The target is a flagellar protein from unclassified Elusimicrobiota, possibly a single domain of it: MIILHRLNGQAVTINAELIESVESMPDTKVVLISNNQYLVKESPTEIVEKVVEYKRKITGNPPVPPL

The starting binder is a nanobody, numbered sequentially along its chain: EVQLVESGGGLVQAGDSLRLSCTASGRTSSIYTVAWFRQAPGKEREFVSVIRLIDGSTDYADSVRGRFSISADSAKNTVYLQMNSLKPEDTAVYYCAVSSAILFGRYYRPDRYDHWGQGTQVTVSS

Folding the sequences together gives this model.
Amino acid sequence: MIILHRLNGQAVTINAELIESVESMPDTKVVLISNNQYLVKESPTEIVEKVVEYKRKITGNPPVPPL
Amino acid sequence: EVQLVESGGGLVQAGDSLRLSCTASGRTSSIYTVAWFRQAPGKEREFVSVIRLIDGSTDYADSVRGRFSISADSAKNTVYLQMNSLKPEDTAVYYCAVSSAILFGRYYRPDRYDHWGQGTQVTVSS
Repeated sequence: MIILHRLNGQAVTINAELIESVESMPDTKVVLISNNQYLVKESPTEIVEKVVEYKRKITGNPPVPPL
Repeated sequence: EVQLVESGGGLVQAGDSLRLSCTASGRTSSIYTVAWFRQAPGKEREFVSVIRLIDGSTDYADSVRGRFSISADSAKNTVYLQMNSLKPEDTAVYYCAVSSAILFGRYYRPDRYDHWGQGTQVTVSS
């Protein structure tokens, strides 16, 4: 999950794994696989950085081998 | 404003390799997604490969997976398609196309792309 901000400043939580496309004209539009669309303040680059950071956090603990 | 020039096409024999280039000029800072499509005579334009420039992630049509490789050289504003183990069914005009959107899905659809090159002919004889 990543947090983005609608143009009015309202926070919205987006499942990064469901993002279909990110468009930059004239505002940033995030389109989900469901075709739900969000106009957000973040740039396409900022959104990708948040997705990368989210993935880094969820992959940080390697499994412990069994005996 | 964005201009795309493909190069590297030609006539080769089955099993040969070619490398296609797509060089962008003009307003290139708004290009986020680059794809290769191809069109054989009498057929619809079909997806070949895609690269997202922001993170270098790629995908391929099943018919070319394992044989073709897409890459980018941002210093040269150029995207490459390395085509190995070419088959007669790979014969087509190859187009590069660009989008101002980062496309994680539906990138196989031509209507998602804003600018197209003129195409370069690849002919593979048996």

Every structure and change in binding described here comes from a computational model's assessment of predicted interfaces, not from measurement.

What happens when the binder takes D55G in CDR2 and G105K in CDR3? The mutant scores above the starting design, which has no reliable predicted pose. Lys105 pairs backbone to backbone with the target's Glu20 and rests against that residue and Ile33, while Gly55 grazes the target's Val48, Pro66 and Leu67. Removing an acid and adding a base plausibly suits this glutamate-rich surface, though neither substitution is tested alone. Both carry forward as the baseline, the best design so far.

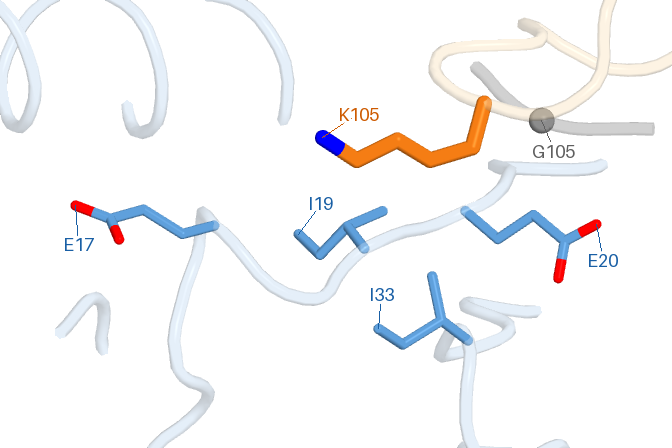
G105K is shown near the target's Glu17, Ile19, Glu20 and Ile33, with the old side chain gray, the new one orange and target residues blue. In every panel, a dashed line is a polar contact in that particular model; the text counts only contacts that most of the models share.

How do A101H and I102K in CDR3 fare? The predicted effect is strongly negative. In the baseline, Ala101 lies against the target's Glu23, and Ile102 meets its Val22 through both side chain and backbone. The mutant cannot be placed with confidence, perhaps because histidine crowds the site or lysine brings charge to a nonpolar contact.

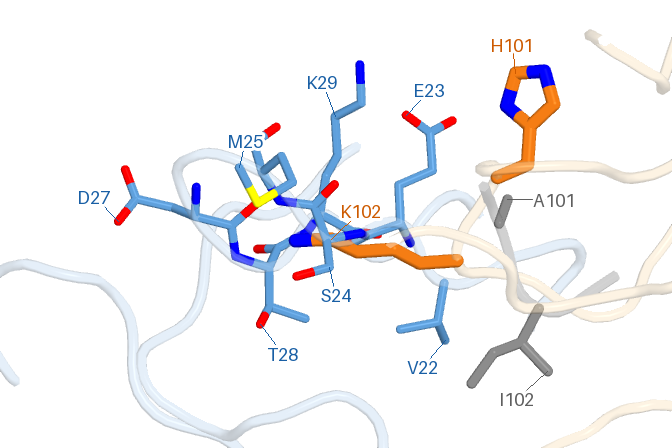
I102K and A101H are overlaid on the baseline pose beside the target's Val22, Glu23 and Ser24.

What about Y32P, I54L and F104L, one in each CDR? This mutant scores about level with the baseline and is not kept. Pro32 gives up tyrosine's contact with the target's Ser24, and Leu54 only brushes the Thr45 and Val48 that isoleucine leans on. Leu104 keeps the backbone bond to the target's Glu20 and the contact with Ile19, but trades Val22 for Leu67. The binder's Ser100 gains a hydrogen bond to the target's Glu23, so gains may offset losses.

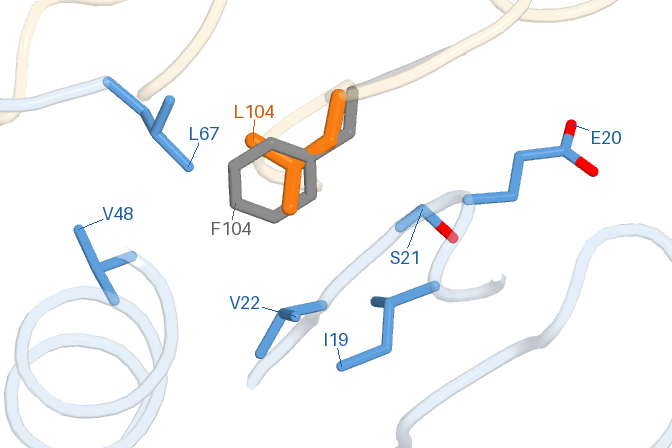
F104L is shown with the target's Ile19, Glu20, Val22, Val48 and Leu67.

What does F104N do on its own? It scores below the baseline. Asn104 retains the backbone bond to the target's Glu20, adds a hydrogen bond to the backbone of Ile19 and touches Leu67. However, it loses phenylalanine's packing against Ile19, Glu20 and Val22, which suggests that nonpolar coverage matters more here than an extra hydrogen bond.

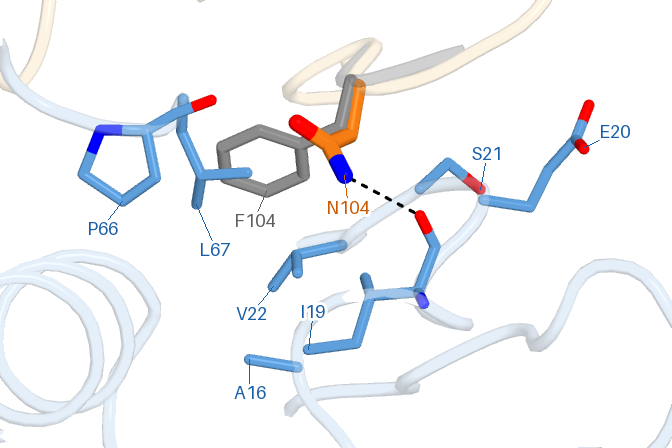
F104N is shown among the target's Ile19, Glu20, Val22 and Leu67.

And if the substitutions are Y32E in CDR1 with I102V and D111E in CDR3? The predicted effect is positive, and all three enter the baseline. Glu32 drops the contact with the target's Ser24, and position 111 makes no lasting contact either way. Val102 keeps the backbone bond to the target's Val22 but no longer nestles against it, while the binder's Ser100 gains a hydrogen bond to the target's Glu23. That bond also appears in the neutral mutant above, so the contacts do not fully explain the gain.

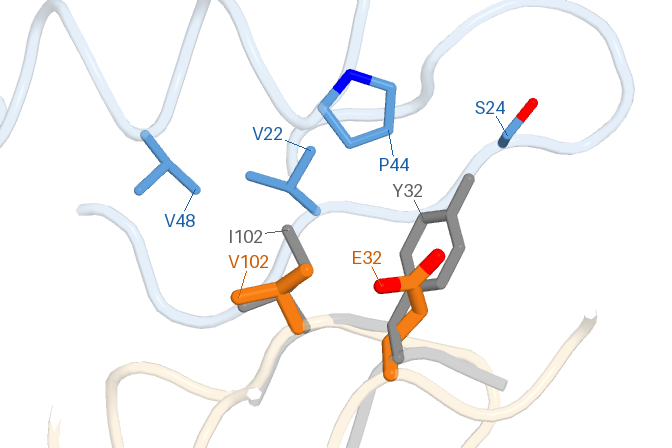
I102V and Y32E are shown with the target's Val22, Ser24, Pro44 and Val48.

Where do K105D and R106N in CDR3 leave the design? It scores far below the baseline, without a dependable pose. Both original residues lie against the target's Glu20, and Arg106 forms a salt bridge with it. Removing two positive charges and putting an acid beside that glutamate probably turns attraction into repulsion.

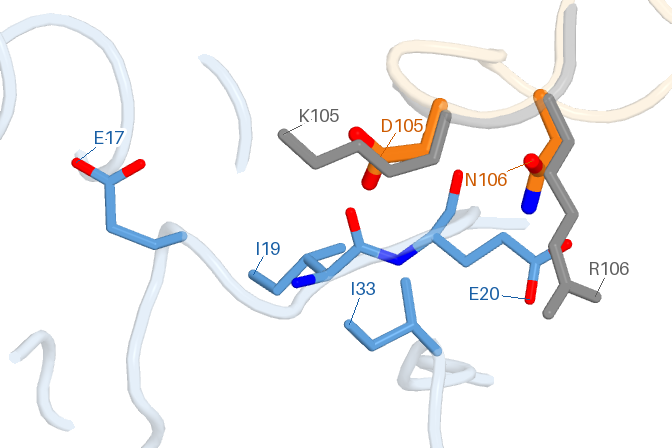
K105D and R106N are superimposed on the baseline pose near the target's Glu17, Ile19, Glu20 and Ile33.

What comes of S57L in CDR2 together with A101F and L103N? The predicted effect is heavily negative, and the pose becomes uncertain. In the baseline, Ser57 only skims the target's Leu67, and Leu103 its Glu20 and Ser21, while Ala101 sits against its Glu23. A phenyl ring may be too bulky at 101, but the other substitutions could contribute.

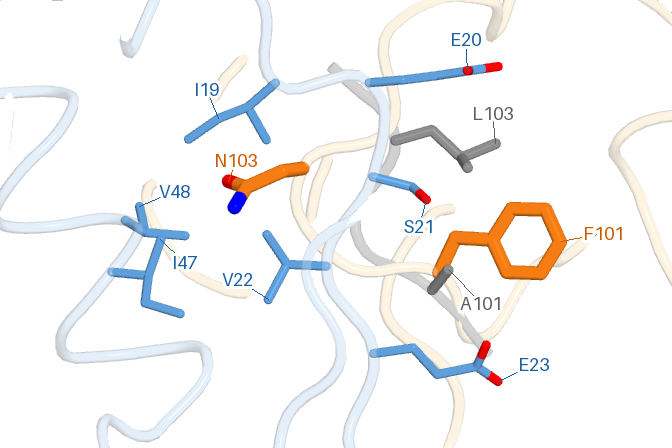
A101F and L103N are laid over the baseline pose alongside the target's Glu20, Ser21, Val22 and Glu23.

How does the run of L103V, F104S and K105L compare? The mutant scores far below the baseline, and no convincing complex emerges. Phe104 normally covers the target's Ile19, Val22 and Leu67, which a small polar serine is unlikely to do. Leu105 also removes a positive charge beside the target's Glu20, and Val103 reshapes a light contact, so the causes cannot be separated.

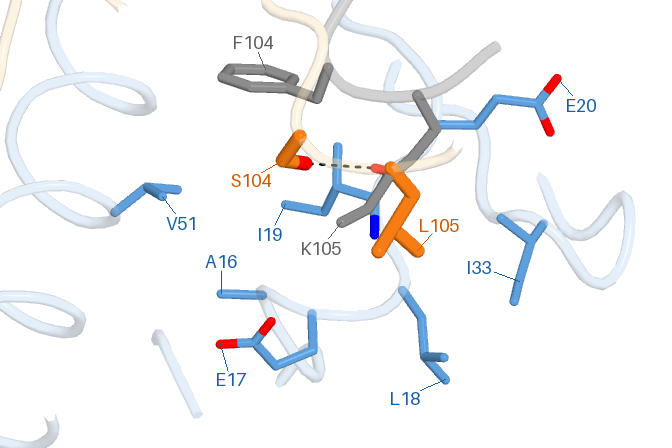
F104S and K105L are shown near the target's Ile19, Glu20, Ile33 and Val51.

What is the result of pairing I54L with V102W? The predicted effect is sharply negative. Leu54 stays against the target's Pro44 and Thr45 but loses Val48. Trp102 reaches that valine while keeping its backbone bond to the target's Val22. The binder's Phe104 gains contacts, and its Arg106 lies less closely against the target's Glu20. Since I54L also occurs in a neutral mutant, the bulky tryptophan is the likelier cause, perhaps by shifting the loop.

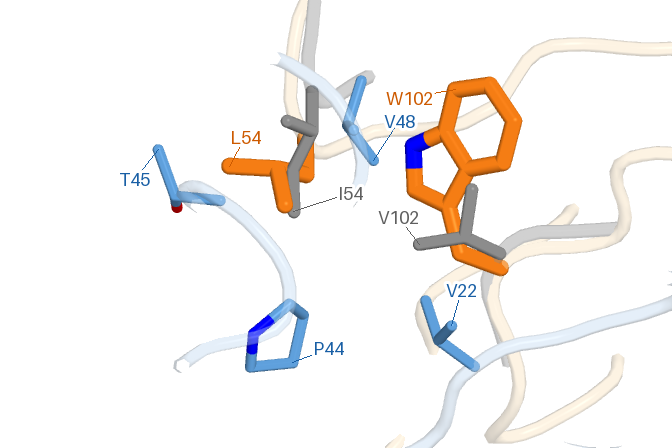
V102W and I54L are shown with the target's Val22, Pro44, Thr45 and Val48.

What follows from F104Y, R106N and R112L, all in CDR3? The mutant scores far below the baseline and has no trustworthy pose. Arg106 and Arg112 each form a salt bridge with the target's Glu20, which neither replacement can make. Tyr104 also brings a hydroxyl to a largely nonpolar patch, possibly adding to the cost.

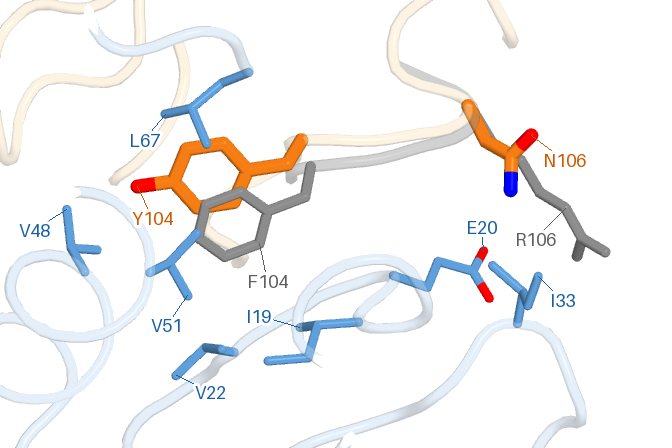
F104Y and R106N are overlaid on the baseline pose by the target's Ile19, Glu20, Val22 and Ile33.

How does the model treat I54S, S100Y and L103N? The predicted effect is strongly negative, leaving the binder's placement unresolved. Serine at 54 has little of the nonpolar surface that isoleucine sets against the target's Pro44, Thr45 and Val48. Tyrosine at 100 may be too long to reproduce serine's hydrogen bond to the target's Glu23. Asn103 replaces only a glancing contact, and its share is unknown.

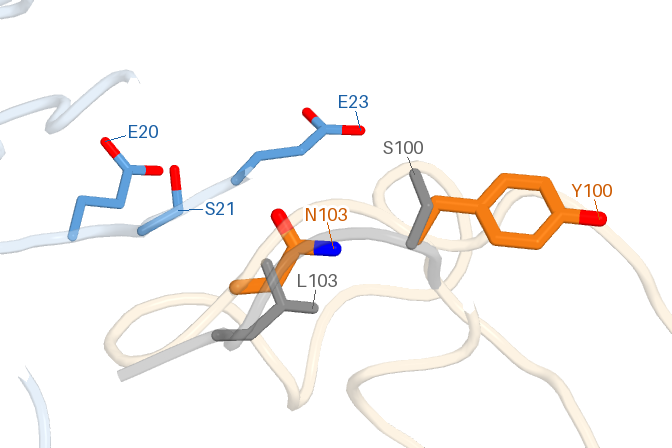
L103N and S100Y are placed on the baseline pose next to the target's Glu20, Ser21 and Glu23.

What do I54A and K105R do together? They score far below the baseline. Ala54 still meets the target's Pro44 and Thr45 but falls short of Val48. Arg105 stays on the target's Glu20 and gains a hydrogen bond to the backbone of Glu17, while losing Ile33. The binder's Ser100 and Ala101 both let go of the target's Glu23, hinting that CDR3 sits differently even though its charge is preserved.

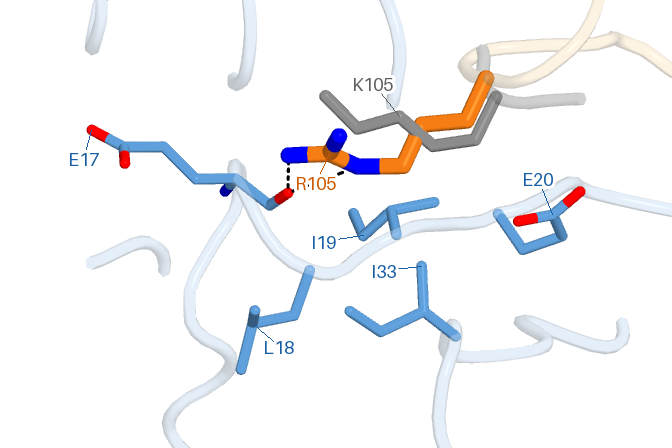
K105R is shown beside the target's Glu17, Ile19, Glu20 and Ile33.

How about R52K in CDR2 with A101N? The predicted effect is negative by a wide margin. Lys52 loses arginine's contact with the target's Leu67. Asn101 still touches the target's Glu23, but the hydrogen bond from the binder's Ser100 to that residue disappears, and its Arg112 fits less closely against the target's Glu20. The larger side chain at 101 may disturb its neighbor, though either substitution could be responsible.

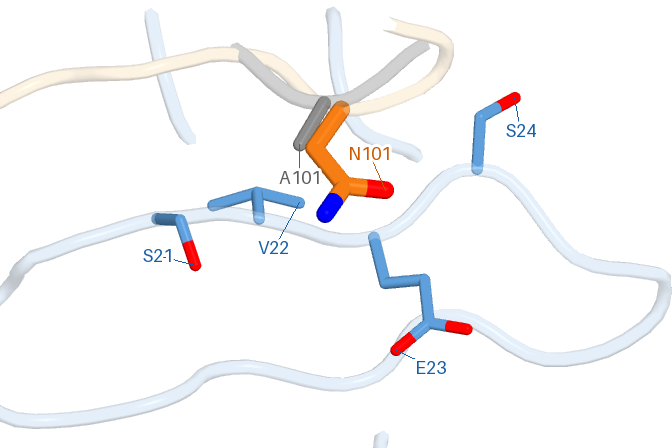
A101N is shown with the target's Ser21, Val22, Glu23 and Ser24.

What happens with L103P and R112H? This mutant scores far below the baseline, with no credible pose. Leu103 makes only faint contact with the target, but it lies between residues whose backbones bond to the target's Val22 and Glu20, and proline could distort that stretch. Histidine, shorter and mostly uncharged, is also unlikely to preserve Arg112's salt bridge to the target's Glu20.

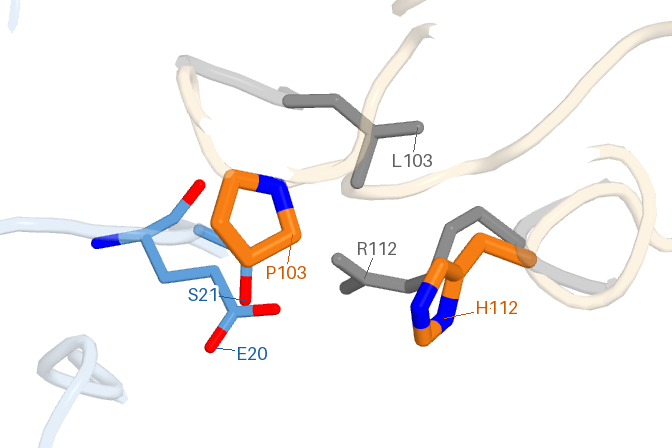
L103P and R112H are superimposed on the baseline pose near the target's Glu20 and Ser21.

What does S57H do alone? The predicted effect is roughly neutral, and the baseline stays. Ser57 only grazes the target's Leu67, and His57 makes no consistent contact, so little seems to be at stake at this edge of the interface.

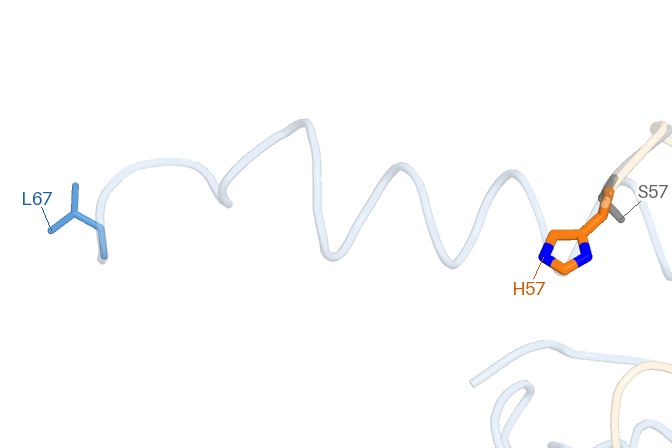
S57H is shown near the target's Leu67.

Where does the combination of S100N, R106Y and Y107F land? It scores below the baseline. Asn100 merely brushes the target's Glu23, where serine makes a hydrogen bond. Tyr106 stays against the target's Glu20 but cannot form a salt bridge, and Phe107 loses a faint contact with the target's Leu67. The two lost bonds to glutamates are a plausible explanation.

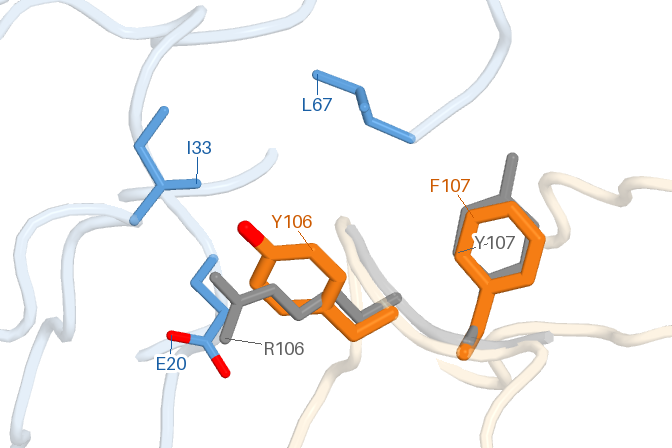
R106Y and Y107F are shown with the target's Glu20, Ile33 and Leu67.

What does R52I do by itself? It scores far above the baseline and is kept. Ile52 lies against the target's Leu67, as arginine does, but offers a compact, uncharged partner for that nonpolar side chain. The binder's Val102 now reaches the target's Val48. Its Phe104 reaches the target's Val48 and Val51, while easing off Glu20 except for the backbone bond. Similar contacts appear in poorly scoring mutants, so the better chemical match at 52 is the likelier reason for the gain.

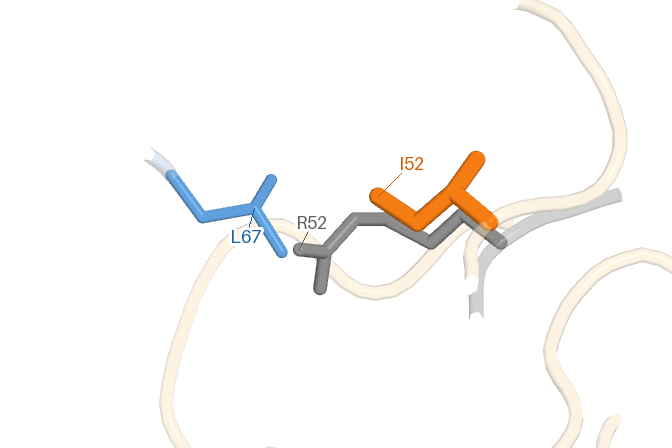
R52I is shown beside the target's Leu67.

This mutant is the best overall, scoring far above the start with a confidently predicted interface. It carries Y32E, R52I, D55G, I102V, G105K and D111E: EVQLVESGGGLVQAGDSLRLSCTASGRTSSIETVAWFRQAPGKEREFVSVIILIGGSTDYADSVRGRFSISADSAKNTVYLQMNSLKPEDTAVYYCAVSSAVLFKRYYRPERYDHWGQGTQVTVSS

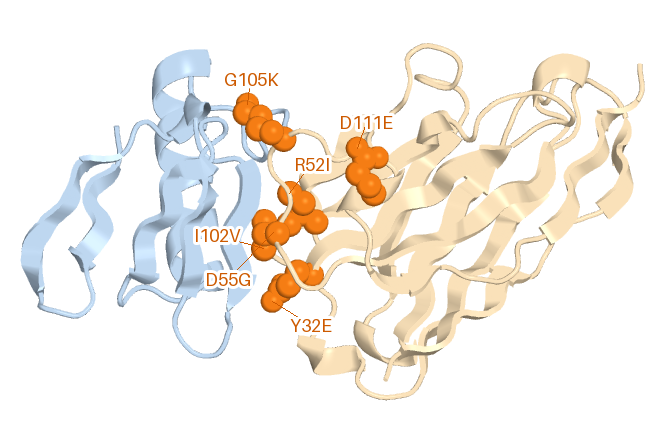
The whole final complex is shown with the target pale blue, the binder pale orange and the side chains that differ from the start as orange spheres.

So what does this target want from a binder? The predictions favor a CDR3 whose backbone, at positions 102, 104 and 105, bonds to the target's strand at Val22 and Glu20. They also favor positive charge around the target's Glu20, from the binder's Lys105 and the salt bridges of Arg106 and Arg112. Small residues, Ser100 and Ala101, appear to suit the target's Glu23.

The rest is mainly nonpolar. The binder's Phe104 covers the target's Ile19, Val22, Val48 and Val51, with a modestly sized Val102 alongside. In CDR2, Ile54 meets the target's Pro44, Thr45 and Val48, and Ile52 meets its Leu67.

The clearest single-substitution lessons are to prefer isoleucine to arginine at 52 and phenylalanine to asparagine at 104. On less direct evidence from combined substitutions, the predictions disfavor removing positive charge near the target's Glu20, adding bulk at binder positions 100 to 102, shrinking 54 and putting proline at 103.